Designing an antibody Fv against a thioredoxin domain-containing protein

The target is a thioredoxin domain-containing protein: MKKMTLLSANWCGPCGVIKENIVRNEYEVEVIDIDKDHQAAREFGIRGIPTLVVFDNDRPELITGTHNILNKMKEVSNAKTA

The starting Fv, with its heavy chain (HC) and light chain (LC) each numbered sequentially: VH: EVQLVESGGGLVQPGRSLRLSCAASGFTFSDSALHWARQVPGKGLEWVSGIDLRIDKTEYADSVKGRFAMSRDNAKNSLYLEMNSLRTEDTALYYCAKGLGGFSYDDDNAMDVWGQGTTVTVSS VL: DIQMTQSPSSLSASVGDRVTITCRASQSVYNLLSWYQQKPGKAPKLLINSANKLQSGVPPWFSGSGSGTDFTLTISSLQPEDFATYYCQQQFKPPYTFGQGTKVEIK

Computed backbone of the complex, before any changes:
């Protein structure tokens, strides 16, 4: 089962777009605010936001940028319902 | 100082191939997004292709997909555009540009620093 | 592909005039739109990122606004160095298409 985590910040306009998309589509995505959890940014080794981390068993995949993240969340969520 | 210098343009016949080079300096090449754009003299700008050098993800305009391919040489801080099966409508001034960068990934899609371009003419 | 349509295609204005250029996207690009200035024989220059973020070194009489599908570049008091062609470009999804350009000429 793939798990999704969004690394975001309140000052990030595109991050807000993604959060609204998650709520609207009821996607199962954990949202981390990197300004409130600085350790998460270091642990995932990100260089920017928005970043979606997708775990498939034990190998994380990093998806960056608004368009790519919207597509990946839809792809992963549709596979769960099939 | 961020700089991009294009080279490799010239006159070629339709159906032939040409490779453009974009030599970069003043920034961390492998952590960047780069783009190719083109402009027919007296006409508007057209986005051609882009690459996220951090993950080697490439995108191409439909008009060049399957004919053009990007590659890179980190040691030379250089991006290449391999142009195959050239057509007369590929005649243009070709620019290399660096994405704006920063902590927001979507900023990479804005073209911050541009080279001065290299001219490609495809004519019989 | 997302089509970007600029209005007008050209305009004539005098120094000191307020100039407004519009850009319309065929679908929402959220706030992910950039504006460029290009003078003859020169490469384009990025003026505005993400609809309204003025780039370093760009004069304060430039501003951008809009979101979704409708965007505006405003030059509040046109200067002699601002006679150029202006392009919008969507930053949302590839291909990152440009508008056809707006030429601002001296009246």
């Amino acid at each position: 089962m793939k798990k999704m985590t969004l690394l975001s910040a309140n000052w990030c306009g595109p991050c807000g777009v993604i959060k609204e998309n998650i709520v609207r589509n009821e996607y199962e995505v954990e949202v981390i605010d990197i300004d409130k959890d600085h350790q998460a940014a270091r642990e995932f080794g990100i260089r920017g936001i928005p970043t979606l981390v997708v775990f498939d068993n034990d190998r994380p995949e990093l998806i960056t940028g608004t368009h790519n993240i919207l597509n990946k969340m839809k792809e992963v969520s549709n596979a769960k319902t099939a | 100082e961020v700089q991009l210098v294009e080279s490799g343009g010239g006159l070629v016949q339709p159906g032939r191939s040409l490779r453009l080079s974009c030599a970069a300096s003043g920034f961390t090449f492998s952590d960047s997004a780069l783009h190719w754009a083109r402009q027919v003299p007296g006409k508007g700008l057209e986005w051609v292709s882009g690459i996220d050098l951090r993950i080697d993800k490439t995108e191409y305009a439909d008009s060049v997909k399957g004919r053009f391919a990007m590659s890179r040489d980190n040691a030379k801080n250089s991006l290449y555009l391999e142009m195959n099966s050239l057509r007369t409508e590929d005649t243009a001034l070709y620019y290399c540009a660096k994405g704006l960068g920063g902590f927001s990934y979507d900023d990479d899609n804005a073209m911050d620093v541009w080279g001065q371009g290299t001219t490609v003419t495809v004519s019989s | 592909d997302i089509q970007m349509t600029q209005s007008p295609s050209s305009l004539s204005a005098s120094v000191g005039d307020r100039v407004t250029i519009t850009c319309r996207a065929s679908q929402s690009v959220y706030n992910l739109l950039s504006w460029y200035q290009q003078k003859p024989g020169k490469a384009p220059k990025l003026l505005i990122n993400s609809a309204n973020k003025l780039q370093s070194g760009v004069p304060p009489w430039f501003s951008g606004s809009g979101s979704g599908t409708d965007f505006t570049l405003t030059i509040s008091s046109l200067q002699p160095e601002d006679f150029a062609t202006y392009y919008c470009q969507q930053q949302f999804k590839p291909p990152y298409t440009f508008g056809q350009g707006t030429k601002v000429e001296i009246k």

Every structure here is computed, and every binding outcome is inferred from those models rather than measured.

What happens when the starting design takes HC S104E, LC K93Q and LC P94N?

Prediction: Binding is expected to be much weaker. Originally, HC S104 grazes target I49, while LC K93 and, faintly, P94 meet target H67. The mutant cannot be placed reliably, so contacts offer no explanation. The starting sequence remains the working design.

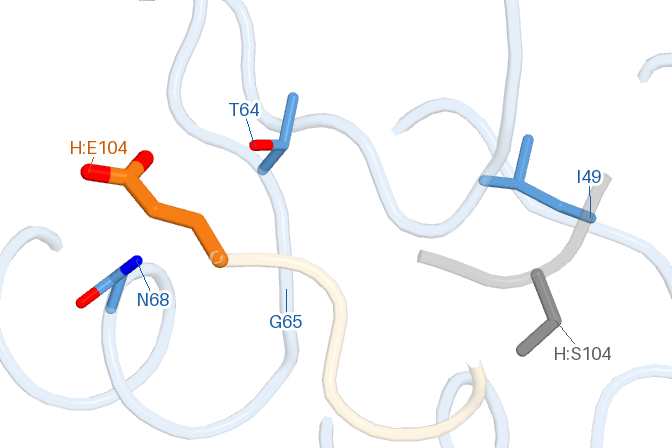
HC S104E overlaid on the earlier pose near target I49 and T64, with the old side chain gray, the new one orange and target residues blue. These views use one predicted model apiece and draw its polar contacts as dashes; the discussion ignores those that don't recur across predictions.

How do HC R54M, LC Y30F and LC K93G fare?

Prediction: This mutant scores above the working design and replaces it. HC M54 rests against target R47, where arginine made no lasting contact, so removing a like charge may help. LC F30 still meets target V17. The gain comes although LC G93 nearly lets go of target H67 and HC D31 loses its salt bridge to target R47.

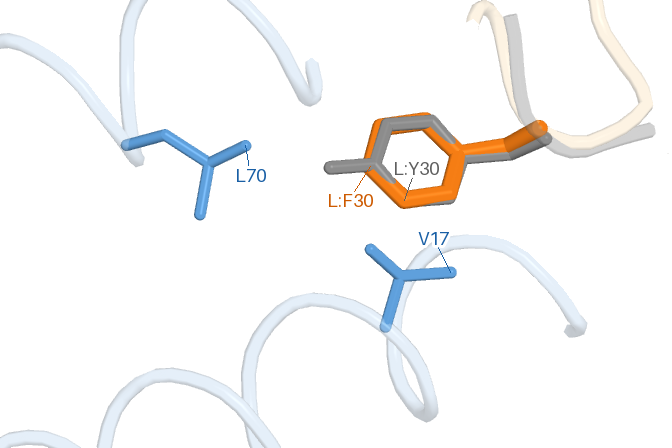
LC Y30F beside target V17 and L70.

What follows from HC F103N, LC F30R and LC F92S?

Prediction: These mutations are expected to reduce affinity sharply and are dropped. HC F103 had nestled among target W11, I34 and R47 to I49, LC F30 against target V17, and LC F92 against target T66, H67 and L70. Polar replacements probably suit these largely nonpolar contacts poorly, though no dependable pose emerges.

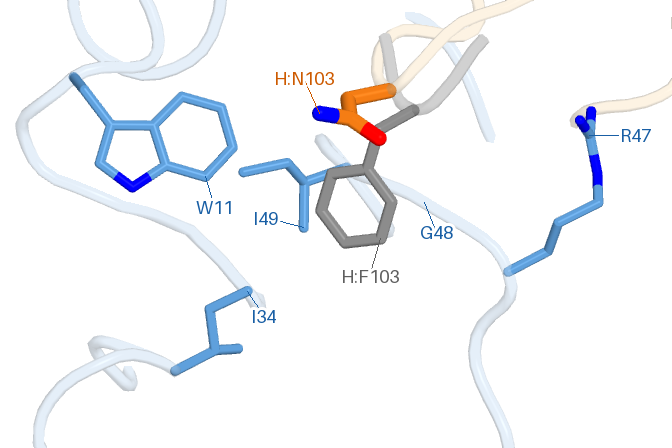
HC F103N overlaid on the earlier pose among target W11, I34 and I49.

What about HC Y105P and D108A with LC F92S?

Prediction: The mutant scores far below the working design, which stays. Its placement is uncertain, but proline lacks an amide hydrogen and could disrupt the backbone pairing of HC Y105 with target I49. The LC F92 ring also disappears, while HC D108 had no stable contact to lose.

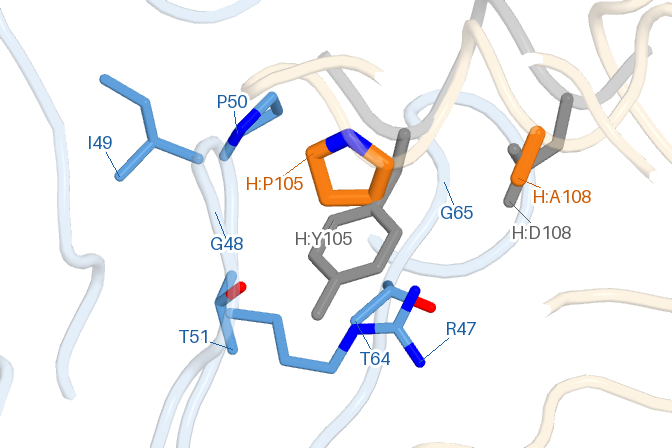
HC Y105P and D108A near target R47, G48, I49 and T64.

Do HC D31E, K57N and Y105S help or hurt?

Prediction: Modelled binding is much weaker, and none is kept. HC S105 retains the backbone bond to target I49 and adds hydrogen bonds to the target backbone at P50 and G65, but loses tyrosine's packing against target G48 and I49. New polar contacts, including those from HC E31 and D52 to target R47, apparently cannot replace the ring.

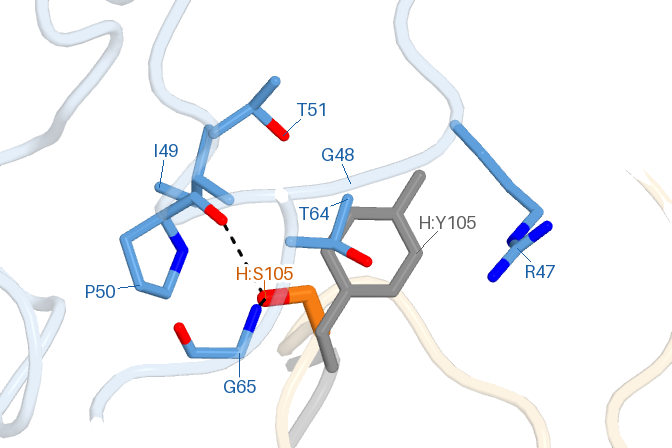
HC Y105S beside target G48, I49, P50 and G65.

Where do HC F103V, LC L32H and LC P94Y lead?

Prediction: A large reduction in affinity is expected, so the working design stands. Valine is hydrophobic but may be too short to span target W11, I34 and I49. LC L32 and P94 only brushed the target, and without a trustworthy pose their share is unknown.

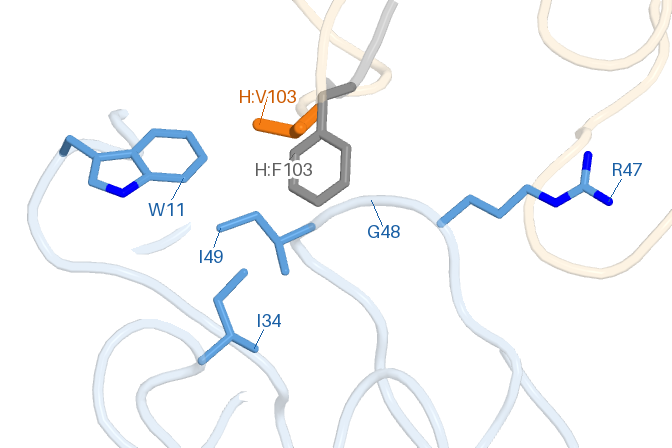
HC F103V among target W11, I34 and I49.

What is the effect of HC K57R, F103L and Y105F?

Prediction: The mutant scores below the working design and is set aside. HC L103 keeps its contact with target W11 and backbone bond to I49 but loses its other packing, a plausible cause. HC F105 preserves ring packing while giving up a hydrogen bond to target G48, and HC R57 gains one to target T64.

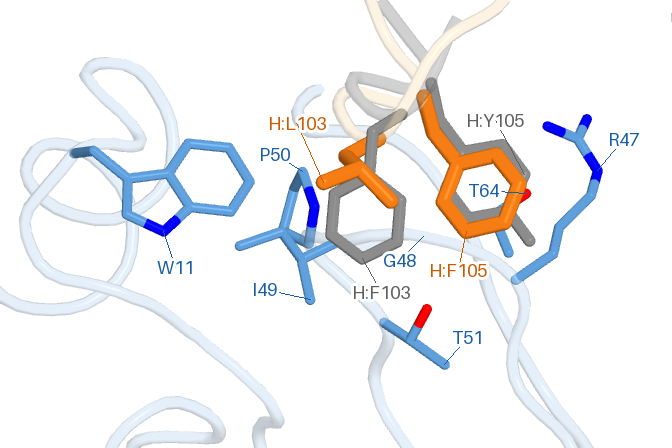
HC Y105F and F103L near target W11, G48, I49 and T64.

How does the design respond to HC A33V and I55M?

Prediction: The pair is expected to enhance affinity and is carried forward. HC position 33 makes no persistent target contact either way, and HC M55 only just reaches target L62. The contacts do not explain this gain.

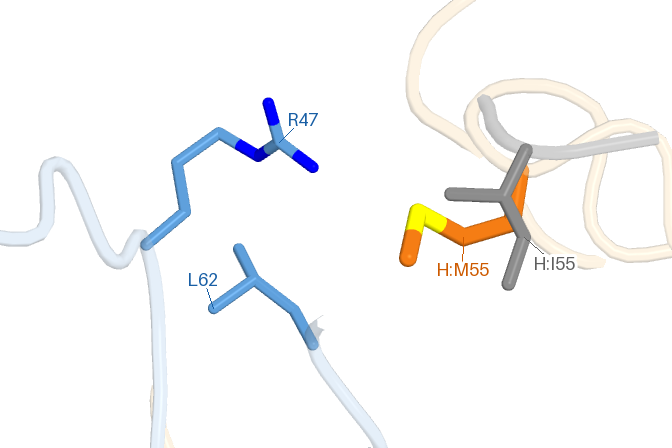
HC I55M near target R47 and L62.

What comes of HC T58I, S104V and N109Y?

Prediction: Computed binding is stronger, and all three join the working design. Where serine skimmed target I49, HC V104 lies against target W11 and P14, nonpolar rings that plausibly suit its methyl groups. HC Y109 lightly meets target T64 and N68, and HC I58 has no regular partner. Elsewhere, HC M54 gains target I63 and N68 while LC F30 leaves target L70, so valine cannot take sole credit.

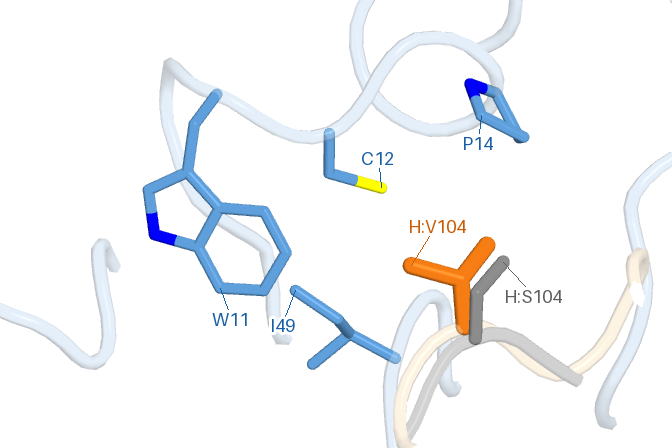
HC S104V beside target W11, P14 and I49.

What do HC D31E, HC D106E and LC F30L change?

Prediction: They are expected to reduce affinity greatly and are discarded. HC D31 has regained its salt bridge to target R47 in the working design, and glutamate loses it. HC E106 keeps its hydrogen bonds to target T66 but no longer packs there, nor does LC F92. LC L30 still meets target V17. Side-chain length seems to matter even when charge is conserved.

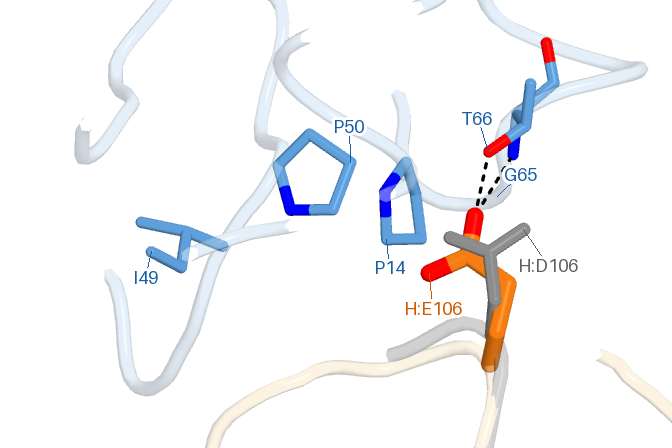
HC D106E beside target P14, G65 and T66.

How does a mutant with HC M54Q, Y105T and D106F compare?

Prediction: It scores far below the working design and is not adopted. No reliable complex emerges, but phenylalanine cannot reproduce aspartate's side-chain hydrogen bonding at target T66, and threonine has no ring to lay over target G48 and I49. Either loss could contribute.

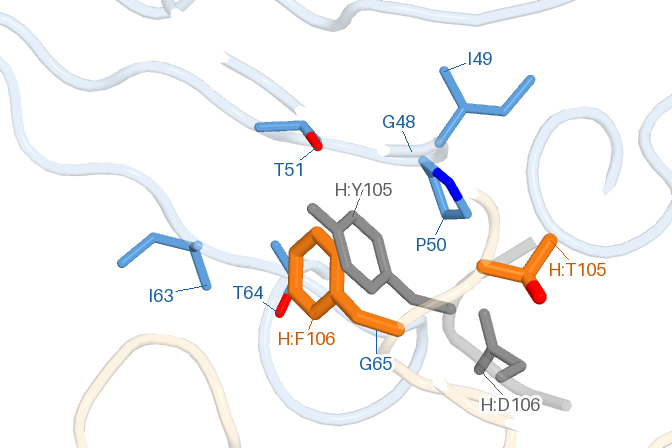
HC D106F and Y105T overlaid on the earlier pose near target G48, I49 and G65.

What if the mutations are HC M54H, HC F103R and LC F30I?

Prediction: Much weaker binding is predicted, leaving the working design unchanged. HC R103 holds on to target W11 and the I49 backbone but loses the wider packing, including target I34, suggesting that a flexible, charged chain fits poorly. HC H54 trades target I63 and N68 for T64, and LC I30 adds target P14.

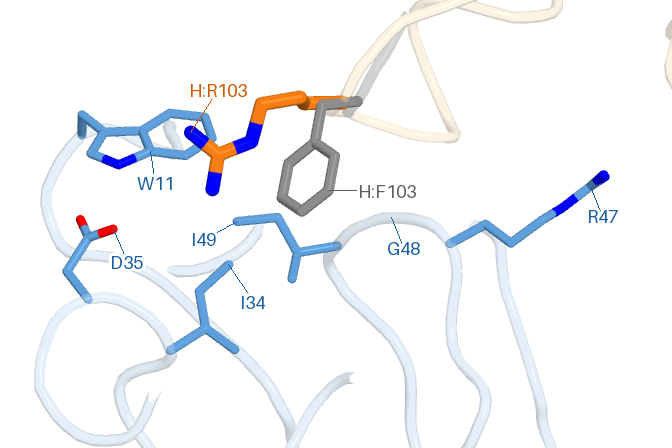
HC F103R among target W11, I34, R47 and I49.

Which way do HC F103G, HC Y109F and LC F30Y move the design?

Prediction: Affinity is expected to fall steeply, and none is retained. Glycine removes the whole side chain that sat between target W11 and I49. That seems costlier than the hydroxyl changes at the other positions, although the mutant's pose is too uncertain to tell.

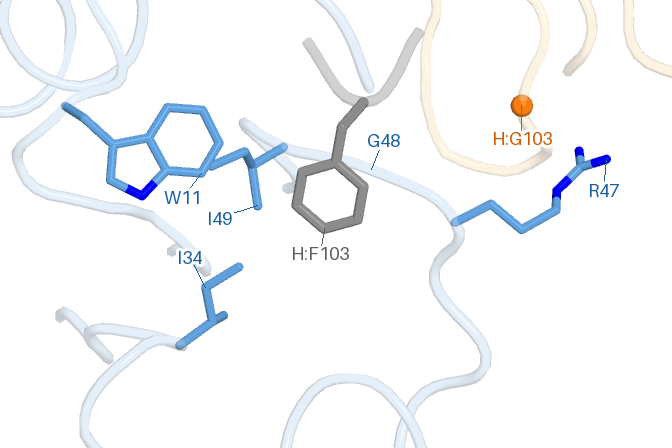
HC F103G overlaid on the earlier pose among target W11, I34 and I49.

What results from HC L53T, D106L and Y109V?

Prediction: The mutant scores far below the working design, which is kept. HC L53 and Y109 had little or no target contact, pointing toward the loss of aspartate's hydrogen bonding at target T66. With no convincing pose, this remains an inference.

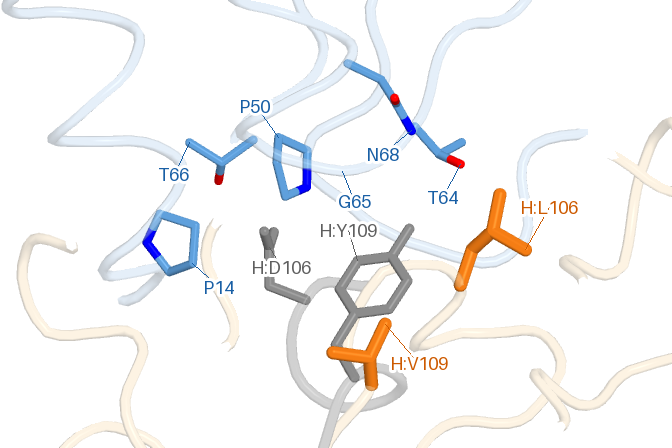
HC D106L and Y109V overlaid on the earlier pose near target P14, T66 and N68.

How do HC K57R, HC Y109S and LC F92Y turn out?

Prediction: Modelled binding is far weaker, so they are left behind. LC Y92 gains a backbone hydrogen bond with target H67 but stops packing against target T66. HC R57 and S109 lack stable contacts, HC M54 loses target I63 and N68, and HC V104 loses target W11. The cost may be spread across the interface.

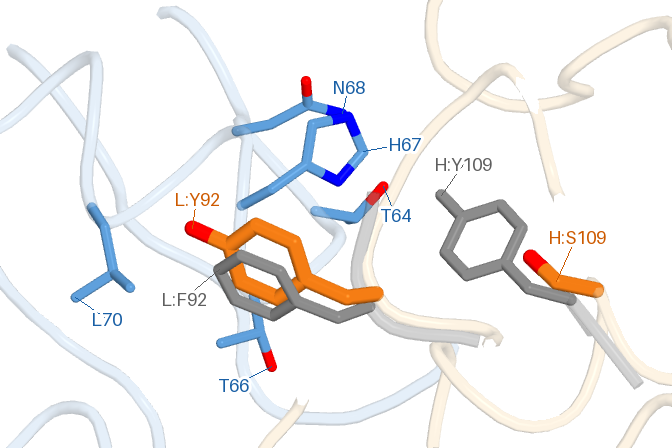
LC F92Y and HC Y109S near target T66, H67, N68 and L70.

What happens with HC S30D, HC G101E and LC P94G?

Prediction: These mutations are expected to enhance affinity and are kept. Unlike glycine, HC E101 lies against target R47, whose positive charge may favor an acidic neighbor. HC D30 makes no lasting contact, and LC G94 gives up target H67. Meanwhile, HC D31 adds a backbone hydrogen bond with target R47, and HC M55 takes over target I63 and N68 from HC M54.

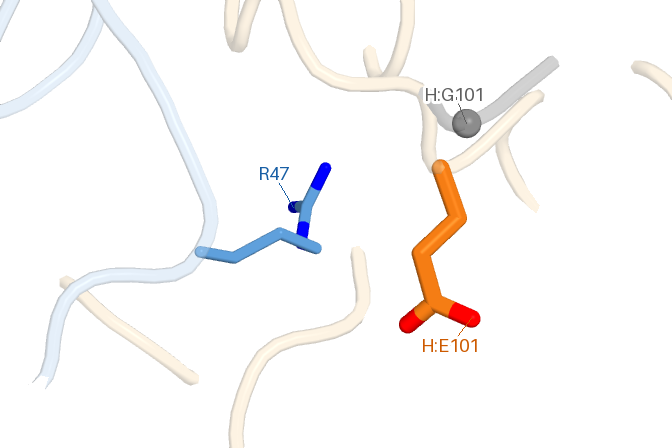
HC G101E beside target R47.

The best design overall, predicted to bind far more strongly than the start: VH: EVQLVESGGGLVQPGRSLRLSCAASGFTFDDSVLHWARQVPGKGLEWVSGIDLMMDKIEYADSVKGRFAMSRDNAKNSLYLEMNSLRTEDTALYYCAKGLEGFVYDDDYAMDVWGQGTTVTVSS VL: DIQMTQSPSSLSASVGDRVTITCRASQSVFNLLSWYQQKPGKAPKLLINSANKLQSGVPPWFSGSGSGTDFTLTISSLQPEDFATYYCQQQFGGPYTFGQGTKVEIK

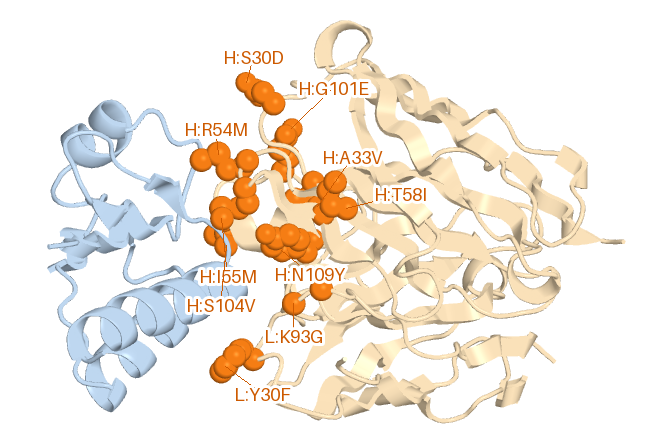
The final complex, with the target pale blue, the binder pale orange and side chains that differ from the start as orange spheres.

The predictions favor an interface built around the third HC binding loop, CDR-H3. HC F103 supplies a ring against target W11, I34 and I49, and HC Y105 another against target G48, I49 and T64, with both bonding to the I49 backbone. The short acid HC D106 hydrogen-bonds to target T66, while LC F92 covers target T66, H67 and L70.

Around this core, the models favor nonpolar side chains: HC V104 at target W11 and P14, HC M54 and M55 along target L62 to T64 and N68, and LC F30 at target V17. Target R47 appears to suit acidic company from HC D31, E101 and D108.

The predictions argue against removing the core rings, adding a hydroxyl at LC F92, lengthening HC D31 or D106, or making HC D106 hydrophobic. Because every mutant carries several mutations, these preferences are patterns across combinations rather than isolated effects.